# Nanobody mutants against a Microbacteriaceae ImmA/IrrE family metallo-endopeptidase

The nanobody covered a largely helical surface of this endopeptidase, along with a short strand and the adjoining loops. The surface mixed acidic side chains with histidines and aliphatic residues. All structures and binding changes described here came from computational prediction, and none was observed experimentally.

Target sequence: MSIHGSRLDDDLLGMFSPTESRIYFDLRLTPIERRSVIAHELGHAYYGHECDNRANERQANIYAARLLIEPEAYARAEVLSSNAHDIADELGVLEILVSTYREHCLHRVGDTTYTDSRMGAGQWLHRFETAPAHA

Starting nanobody: QVQLVESGGGLVQPRGSLRLSCAASGFIFNIPYMSWYRQAPGKEREMVSTIYYSGSSTNYSDSVKGRFTISRDNAKNTVYLHMNSLKPEDTAVYYCNALTFRSRPWGQGTQVTVSS

Predicted structure:
């Protein structure tokens, strides 16, 4: 898997090419946009998505949120502010990934909040690490 | 793909008000943020205002702060720009833009003309 910066066509910001095993991102993206776009495209690569649909986009967003948002960093940011935008600024991600993390990666059992396992580097992207339980 | 259609432009007197609308349609899951841009003849397109996914956070260019308000209705997939205290220098074509994870689609634009 390789990642390349390019000046894409006016409307394109990122793409995954399964034929080339390559992610392209637009050089005009801000640092926060770039991180979030690349992580989203890595989700498509991880799951082997070849078409766009709501289910595939949801999986890619969940993957990006789990990749970029560390549970301990999220917990510290949330103590300072419960506002999703403030948390997103602190974590250096697009706000929608904080919303995705809350909806799909945080789980409440009684008065205890749990997370799914954090994604690791390399081969660890396919495995769930040990994490608090979730139904 | 996401398609954006602007409306609400027109001719207005100085210090007047207008409300622009931008309706999104198509595959509208995952629009991280939406923005208004404007372009006067012979000038580069410039950012006016941005609204993020939750709608509680906004950004404005210095030239419009305090006069313009952006808002978002996610039930209608629509973004609004309330423009108050309009000046002749606000005359431009106003474009709606969205960031998705794959693209940055643009609307066709709506003309705003502030007479002098």
């Amino acid at each position: 898997m390789s990642i390349h910066g390019s000046r894409l066509d006016d409307d394109l910001l990122g793409m995954f090419s399964p034929t080339e095993s390559r992610i392209y991102f637009d050089l005009r993206l801000t640092p926060i946009e770039r991180r979030s776009v690349i992580a989203h495209e890595l989700g498509h690569a991880y799951y082997g998505h070849e078409c766009d649909n709501r289910a595939n986009e949801r999986q890619a967003n969940i993957y990006a949120a789990r990749l970029l948002i560390e549970p301990e960093a999220y917990a510290r940011a949330e103590v300072l502010s419960s506002n999703a935008h403030d948390i997103a600024d602190e974590l250096g991600v697009l706000e929608i990934l904080v919303s995705t993390y809350r909806e799909h990666c945080l789980h409440r059992v009684g008065d205890t909040t749990y997370t799914d396992s954090r994604m690791g580097a390399g081969q660890w992207l396919h495995r769930f690490e040990t994490a608090p339980a979730h139904a | 793909q996401v398609q954006l259609v602007e409306s609400g432009g027109g001719l207005v007197q100085p210090r007047g008000s207008l409300r622009l609308s931008c309706a999104a349609s198509g595959f509208i899951f995952n629009i991280p943020y939406m923005s208004w841009y404007r372009q006067a003849p012979g000038k580069e397109r410039e950012m006016v205002s941005t609204i993020y996914y939750s709608g509680s956070s906004t950004n404005y260019s210095d030239s419009v702060k305090g006069r313009f308000t952006i808002s978002r209705d996610n039930a209608k997939n629509t973004v609004y720009l309330h423009m108050n205290s309009l000046k002749p220098e606000d005359t431009a074509v106003y474009y709606c833009n969205a960031l998705t994870f794959r693209s940055r689609p643009w609307g066709q634009g709506t003309q705003v003309t502030v007479s002098s």

Residues were numbered sequentially along each chain, not by an antibody scheme. Every replacement was in the binder, and each mutant was built on and compared with the parent sequence, the best design up to that point.

Mutant 1. With tyrosine in place of both Phe27 and Arg104, the binder was predicted to underperform the parent sequence. In CDR1, Phe27 had rested against target Asn53, Arg54 and Glu57. In CDR3, Arg104 had formed a salt bridge with target Glu33, which tyrosine could not reproduce. No reliable pose emerged, so the new contacts were unknown.

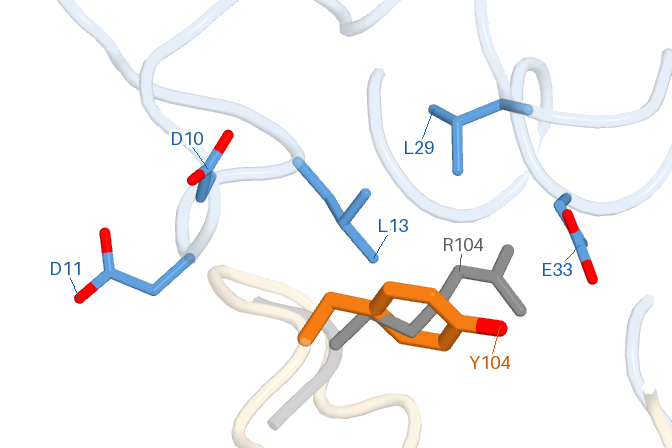
Tyrosine in place of Arg104 near target Asp11, Leu13 and Glu33, with the old side chain gray, the new one orange and target residues blue. Each close-up shows one of several predicted models, with close polar atoms joined by dashes; the description keeps to bonds found in a majority of the models.

Mutant 2. Given isoleucine in place of Tyr53, asparagine in place of Leu99, tyrosine in place of Arg102 and serine in place of Pro105, the binder held the modelled target far more loosely. Its placement was uncertain. Tyr53 had lain against target Ile96 and Ser99, Leu99 against target Leu13, Glu33 and Leu94, and Arg102 had paired with target Glu41 and Asp52. Lost hydrophobic packing and lost charge pairing could both have contributed.

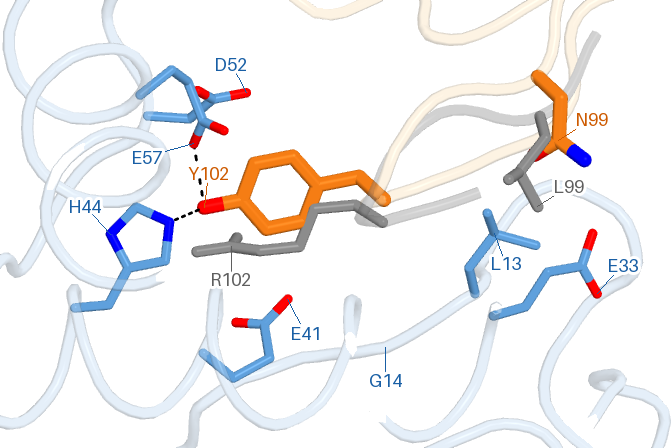
Tyrosine in place of Arg102 and asparagine in place of Leu99, with target Leu13, Glu33, Glu41 and Asp52.

Mutant 3. Carrying asparagine in place of Phe27, serine in place of Phe101 and glutamine in place of Arg102, the binder was expected to attach much less firmly. Phe101 had occupied a mostly nonpolar patch formed by target Ser36, Val37, His40, Ile96 and Leu97. Serine was probably too small and polar to cover it, although no dependable pose was found and the replacements could not be separated.

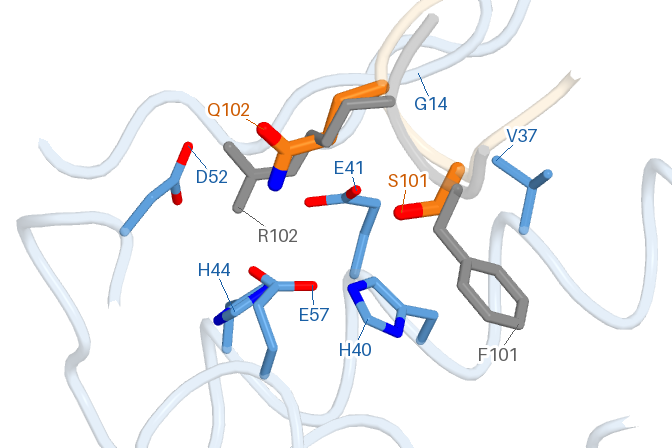
Serine in place of Phe101 and glutamine in place of Arg102, overlaid on the parent's pose near target Val37, His40, Glu41 and Asp52.

Mutant 4. For tyrosine in place of Phe27, aspartate in place of Tyr53 and proline in place of Arg104, the prediction was much looser binding. The model could not place this binder with confidence. Aspartate may have put a charge beside target Ile96 and Glu95, while proline lacked the amide hydrogen that could serve in the backbone pairing of Arg104 with target Asp11.

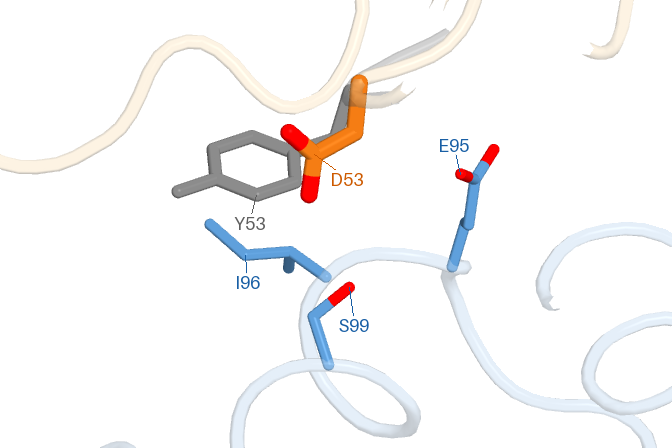
Aspartate in place of Tyr53, overlaid on the parent's pose beside target Glu95, Ile96 and Ser99.

Mutant 5. With tryptophan in place of Phe29, asparagine in place of Phe101 and tyrosine in place of Arg102, the computed performance fell far below that of the parent sequence. Phe29 had leaned on target Glu57 and Arg58. The pose was unresolved, but removing a hydrophobic ring and a positive charge together from CDR3 offered a plausible cause.

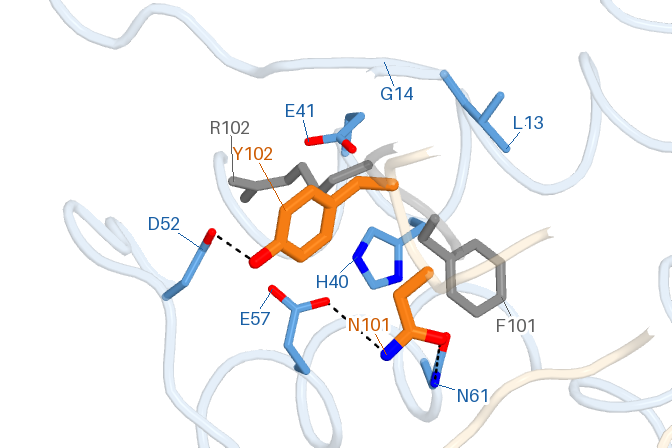
Tyrosine in place of Arg102 and asparagine in place of Phe101, with target His40, Glu41, Asp52 and Glu57.

Mutant 6. Given only glutamate in place of Arg104, the binder was predicted to hold on more loosely. Arginine had lain over target Leu13 and paired with target Glu33. Although no trustworthy pose was obtained, the charge reversal suggested repulsion from target Glu33 and Asp11.

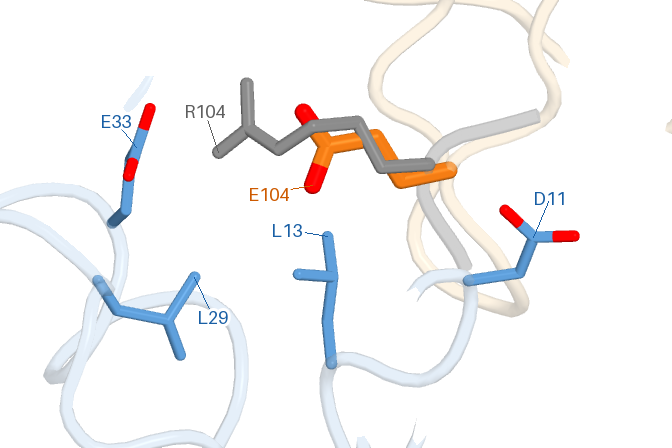
Glutamate in place of Arg104, overlaid on the parent's pose near target Asp11, Leu13 and Glu33.

Mutant 7. Carrying glutamate in place of Tyr52, serine in place of Arg102 and valine in place of Pro105, the binder was expected to attach more firmly, and it became the parent sequence. In CDR2, Glu52 added a hydrogen bond to target His85, which tyrosine had only packed against, but came close to the like charge of target Glu95. Ser102 gave up the salt bridges, yet hydrogen-bonded to target Glu41 and extended the backbone pairing from target Leu13 to Gly14. Val105 made no lasting contact, and binder Ser56 gained hydrogen bonds to target Asn83 and His85. The new polar contacts may have offset the lost charge.

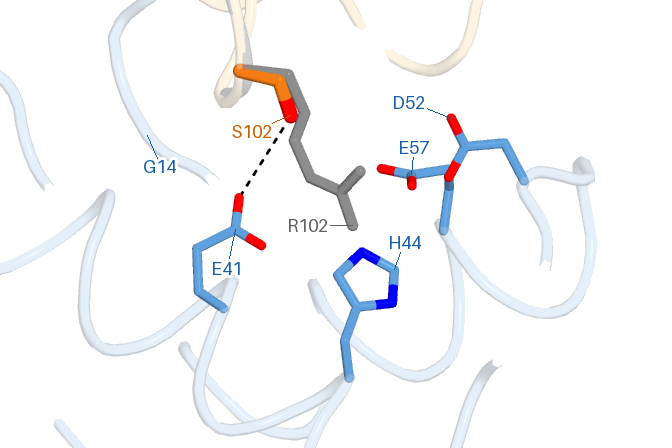
Serine in place of Arg102, with target Gly14, Glu41, His44 and Asp52.

Mutant 8. For isoleucine in place of Tyr53 and aspartate in place of Ser56, the model indicated far weaker binding. Tyr53 had covered target Ile96 and Ser99, and Ser56 had fitted against target Asn83, Ala84 and His85. Without a credible pose, neither the lost ring nor the added charge could be singled out.

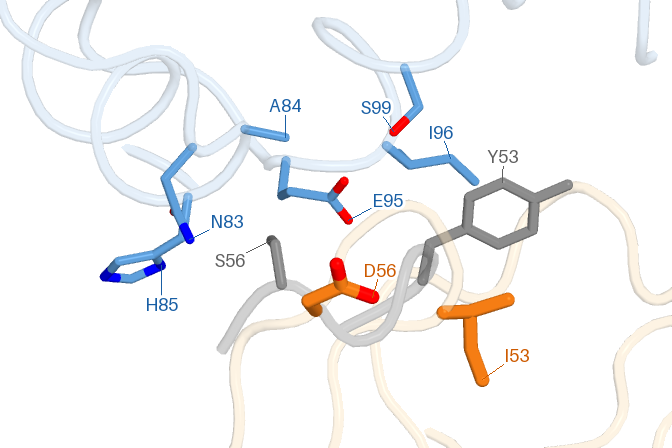
Aspartate in place of Ser56 and isoleucine in place of Tyr53, overlaid on the parent's pose near target Asn83, His85, Glu95 and Ile96.

Mutant 9. With tryptophan in place of Phe29, lysine in place of Ser103 and glycine in place of Arg104, the binder was predicted to underperform the parent sequence by a wide margin. Its position on the target was unclear. Tryptophan may have crowded target Arg54 and Glu57, where Phe29 had sat, and glycine may have loosened the backbone paired with target Asp11. Ser103 had only grazed the target.

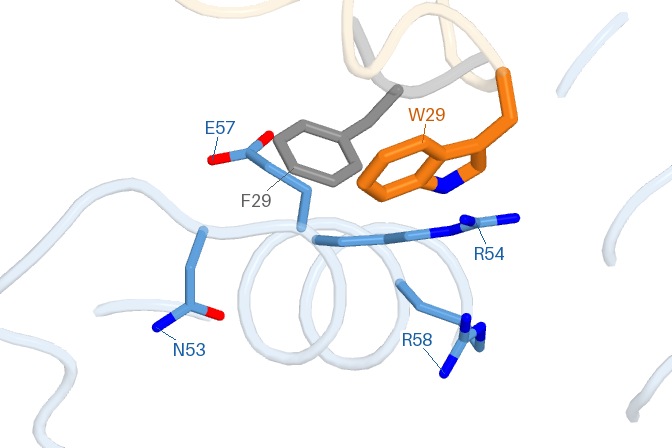
Tryptophan in place of Phe29, with target Asn53, Arg54, Glu57 and Arg58.

Mutant 10. Given only leucine in place of Phe101, the binder held the modelled target more tightly and was carried forward. Leucine kept the packing on target His40 and Ile96 but dropped that on Ser36, Val37 and Leu97. Hydrogen bonds appeared from binder Ile28 to target Arg54, binder Tyr53 to target Glu103, and binder Ser102 to target His40. A smaller side chain that was still hydrophobic perhaps let the loops settle better.

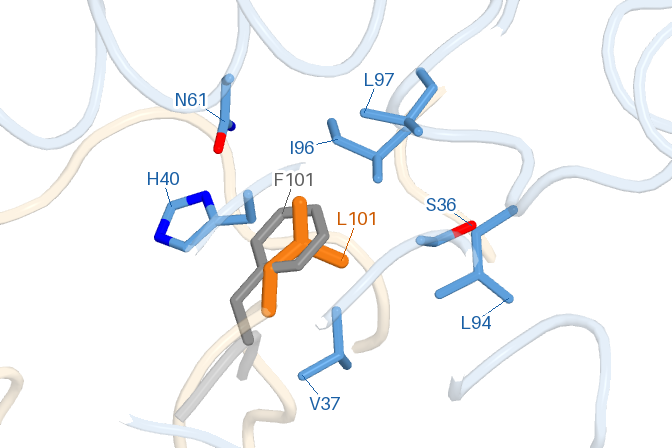
Leucine in place of Phe101, with target Ser36, Val37, His40, Ile96 and Leu97.

Mutant 11. Carrying asparagine in place of Pro32, tyrosine in place of Glu52, glutamine in place of Ser54 and arginine in place of Ser102, the binder was expected to attach more firmly, and it replaced the parent sequence. Proline had only packed on target Ile96, whereas Asn32 also met target Leu94 and hydrogen-bonded to the backbone of Glu95 and Ile96. Tyr52 lost the hydrogen bond to target His85 but removed the like charge beside Glu95. Gln54 traded hydrogen bonds with target Glu95 for packing on Ser99. Arg102 kept the backbone pairing and formed salt bridges with target Glu41, Asp52 and Glu57. Better charge matching and the new backbone bonds probably shared the credit.

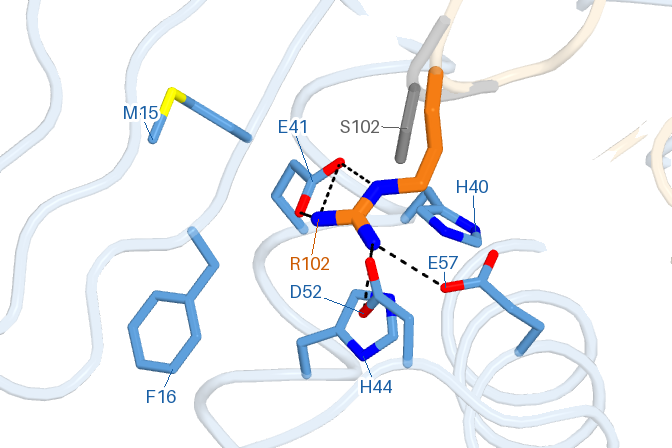
Arginine in place of Ser102, with target His40, Glu41, Asp52 and Glu57.

Mutant 12. For aspartate in place of Leu101 and lysine in place of Ser103, the prediction was much looser binding. Leucine had sat against target Ser36, His40 and Ile96, while serine had hardly reached the loop around target Leu12. Burying a carboxylate at 101 seemed the likelier cost, but no convincing pose was available, and lysine was never tested alone.

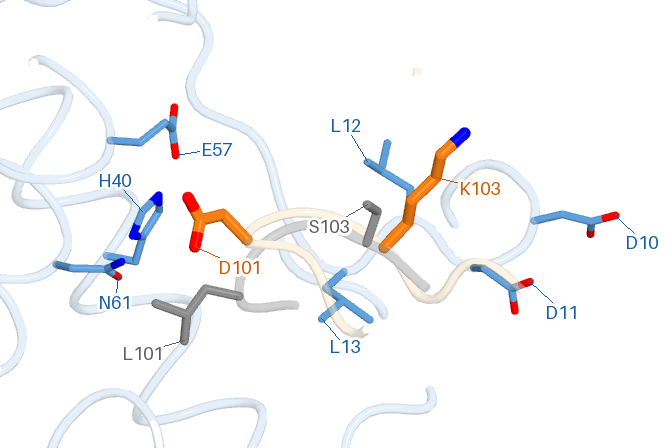
Aspartate in place of Leu101 and lysine in place of Ser103, with target Asp11, Leu13, His40 and Glu57.

Mutant 13. With valine in place of Met34 and proline in place of Val105, the binder was predicted to outperform the parent sequence and took over that role. Position 34 had no lasting target contact before or after, and proline only brushed target Asp11, so direct contacts did not explain the gain. Elsewhere, binder Arg102 gained a hydrogen bond to target His44, binder Phe27 reached target Asp52, and binder Leu99 shifted from target Leu13 to Glu33, which suggested an indirect effect on loop shape.

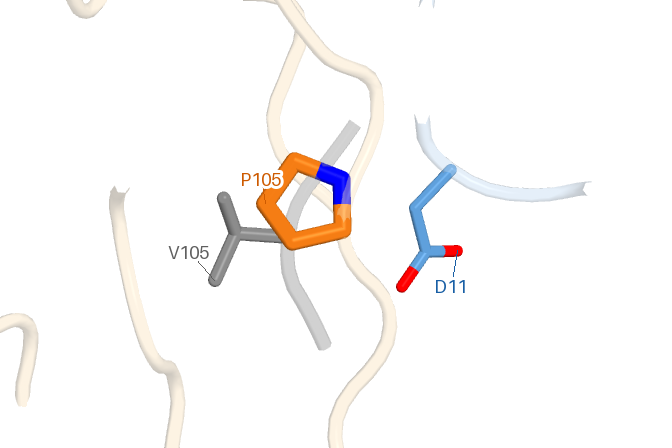
Proline in place of Val105, near target Asp11.

Mutant 14. Given leucine in place of Arg102 and glutamine in place of Arg104, the binder held the modelled target far more loosely. Gln104 preserved the contacts with target Asp11 and Leu13. Leu102 still met target Leu13 and His40 but lost the salt bridges and the hydrogen bonds to Gly14 and His44. Unlike serine earlier, leucine offered target Glu41 no polar partner, which probably mattered.

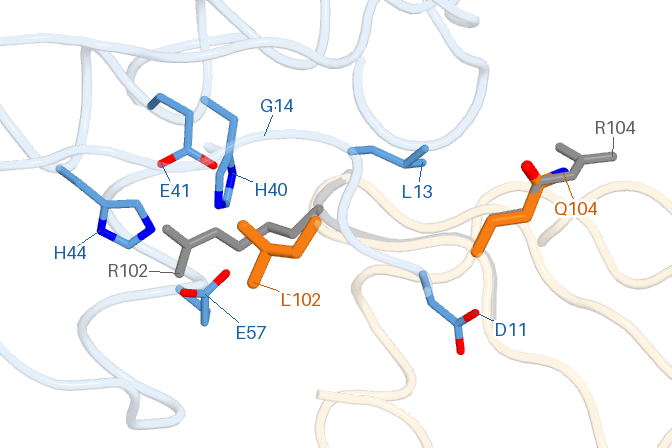
Leucine in place of Arg102 and glutamine in place of Arg104, with target Asp11, Leu13, Glu41 and Glu57.

Mutant 15. Carrying glutamate in place of Ser56 and tyrosine in place of Arg102, the binder was expected to attach much less firmly. Glu56 lost the contacts with target Asn83, His85 and Glu95, perhaps repelled by the last. Tyr102 retained the backbone pairing and the packing on target His40, but neither the salt bridges nor the bond to His44. New backbone hydrogen bonds from binder Gln54 and Gly55 to target Glu95 apparently did not compensate.

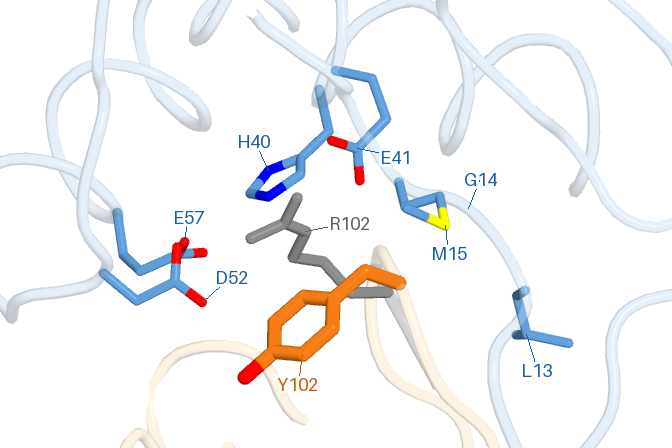
Tyrosine in place of Arg102, with target Leu13, Gly14, His40, Glu41, Asp52 and Glu57.

The best design overall was mutant 13, which differed from the start by Asn32, Val34, Gln54 and Leu101. It was predicted to bind far better than the starting nanobody, with a confidently modelled interface.

Final nanobody: QVQLVESGGGLVQPRGSLRLSCAASGFIFNINYVSWYRQAPGKEREMVSTIYYQGSSTNYSDSVKGRFTISRDNAKNTVYLHMNSLKPEDTAVYYCNALTLRSRPWGQGTQVTVSS

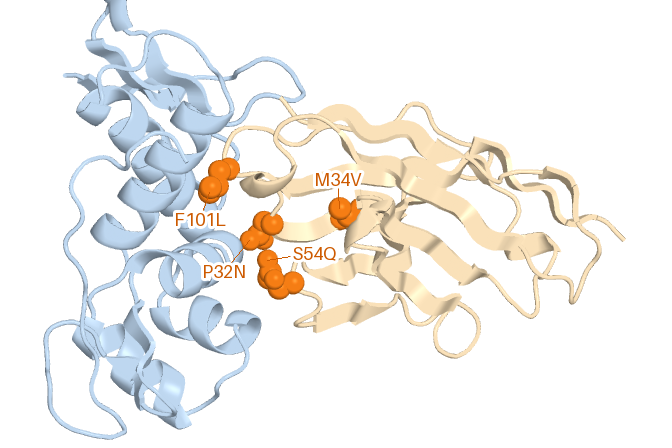
The whole final complex, with the target pale blue, the binder pale orange and the side chains that differ from the start as orange spheres.

The predictions favored a CDR3 whose backbone paired with target Asp11, Leu13 and Gly14. Binder position 101 wanted a hydrophobic side chain against target His40 and Ile96, with leucine preferred to phenylalanine. Position 102 suited arginine, facing target Glu41, Asp52 and Glu57, though serine was tolerated in one combination. Arg104 and Leu99 were best left in place. In the other loops, the predictions favored phenylalanines at 27 and 29 along target Arg54 and Glu57, asparagine at 32 against the backbone of target Glu95 and Ile96, tyrosines at 52 and 53, and a small serine at 56 beside target His85. They argued against glutamate at 104 and, from combined replacements only, against polar or charged residues at 101, leucine or tyrosine at 102, and acidic residues at 53 or 56.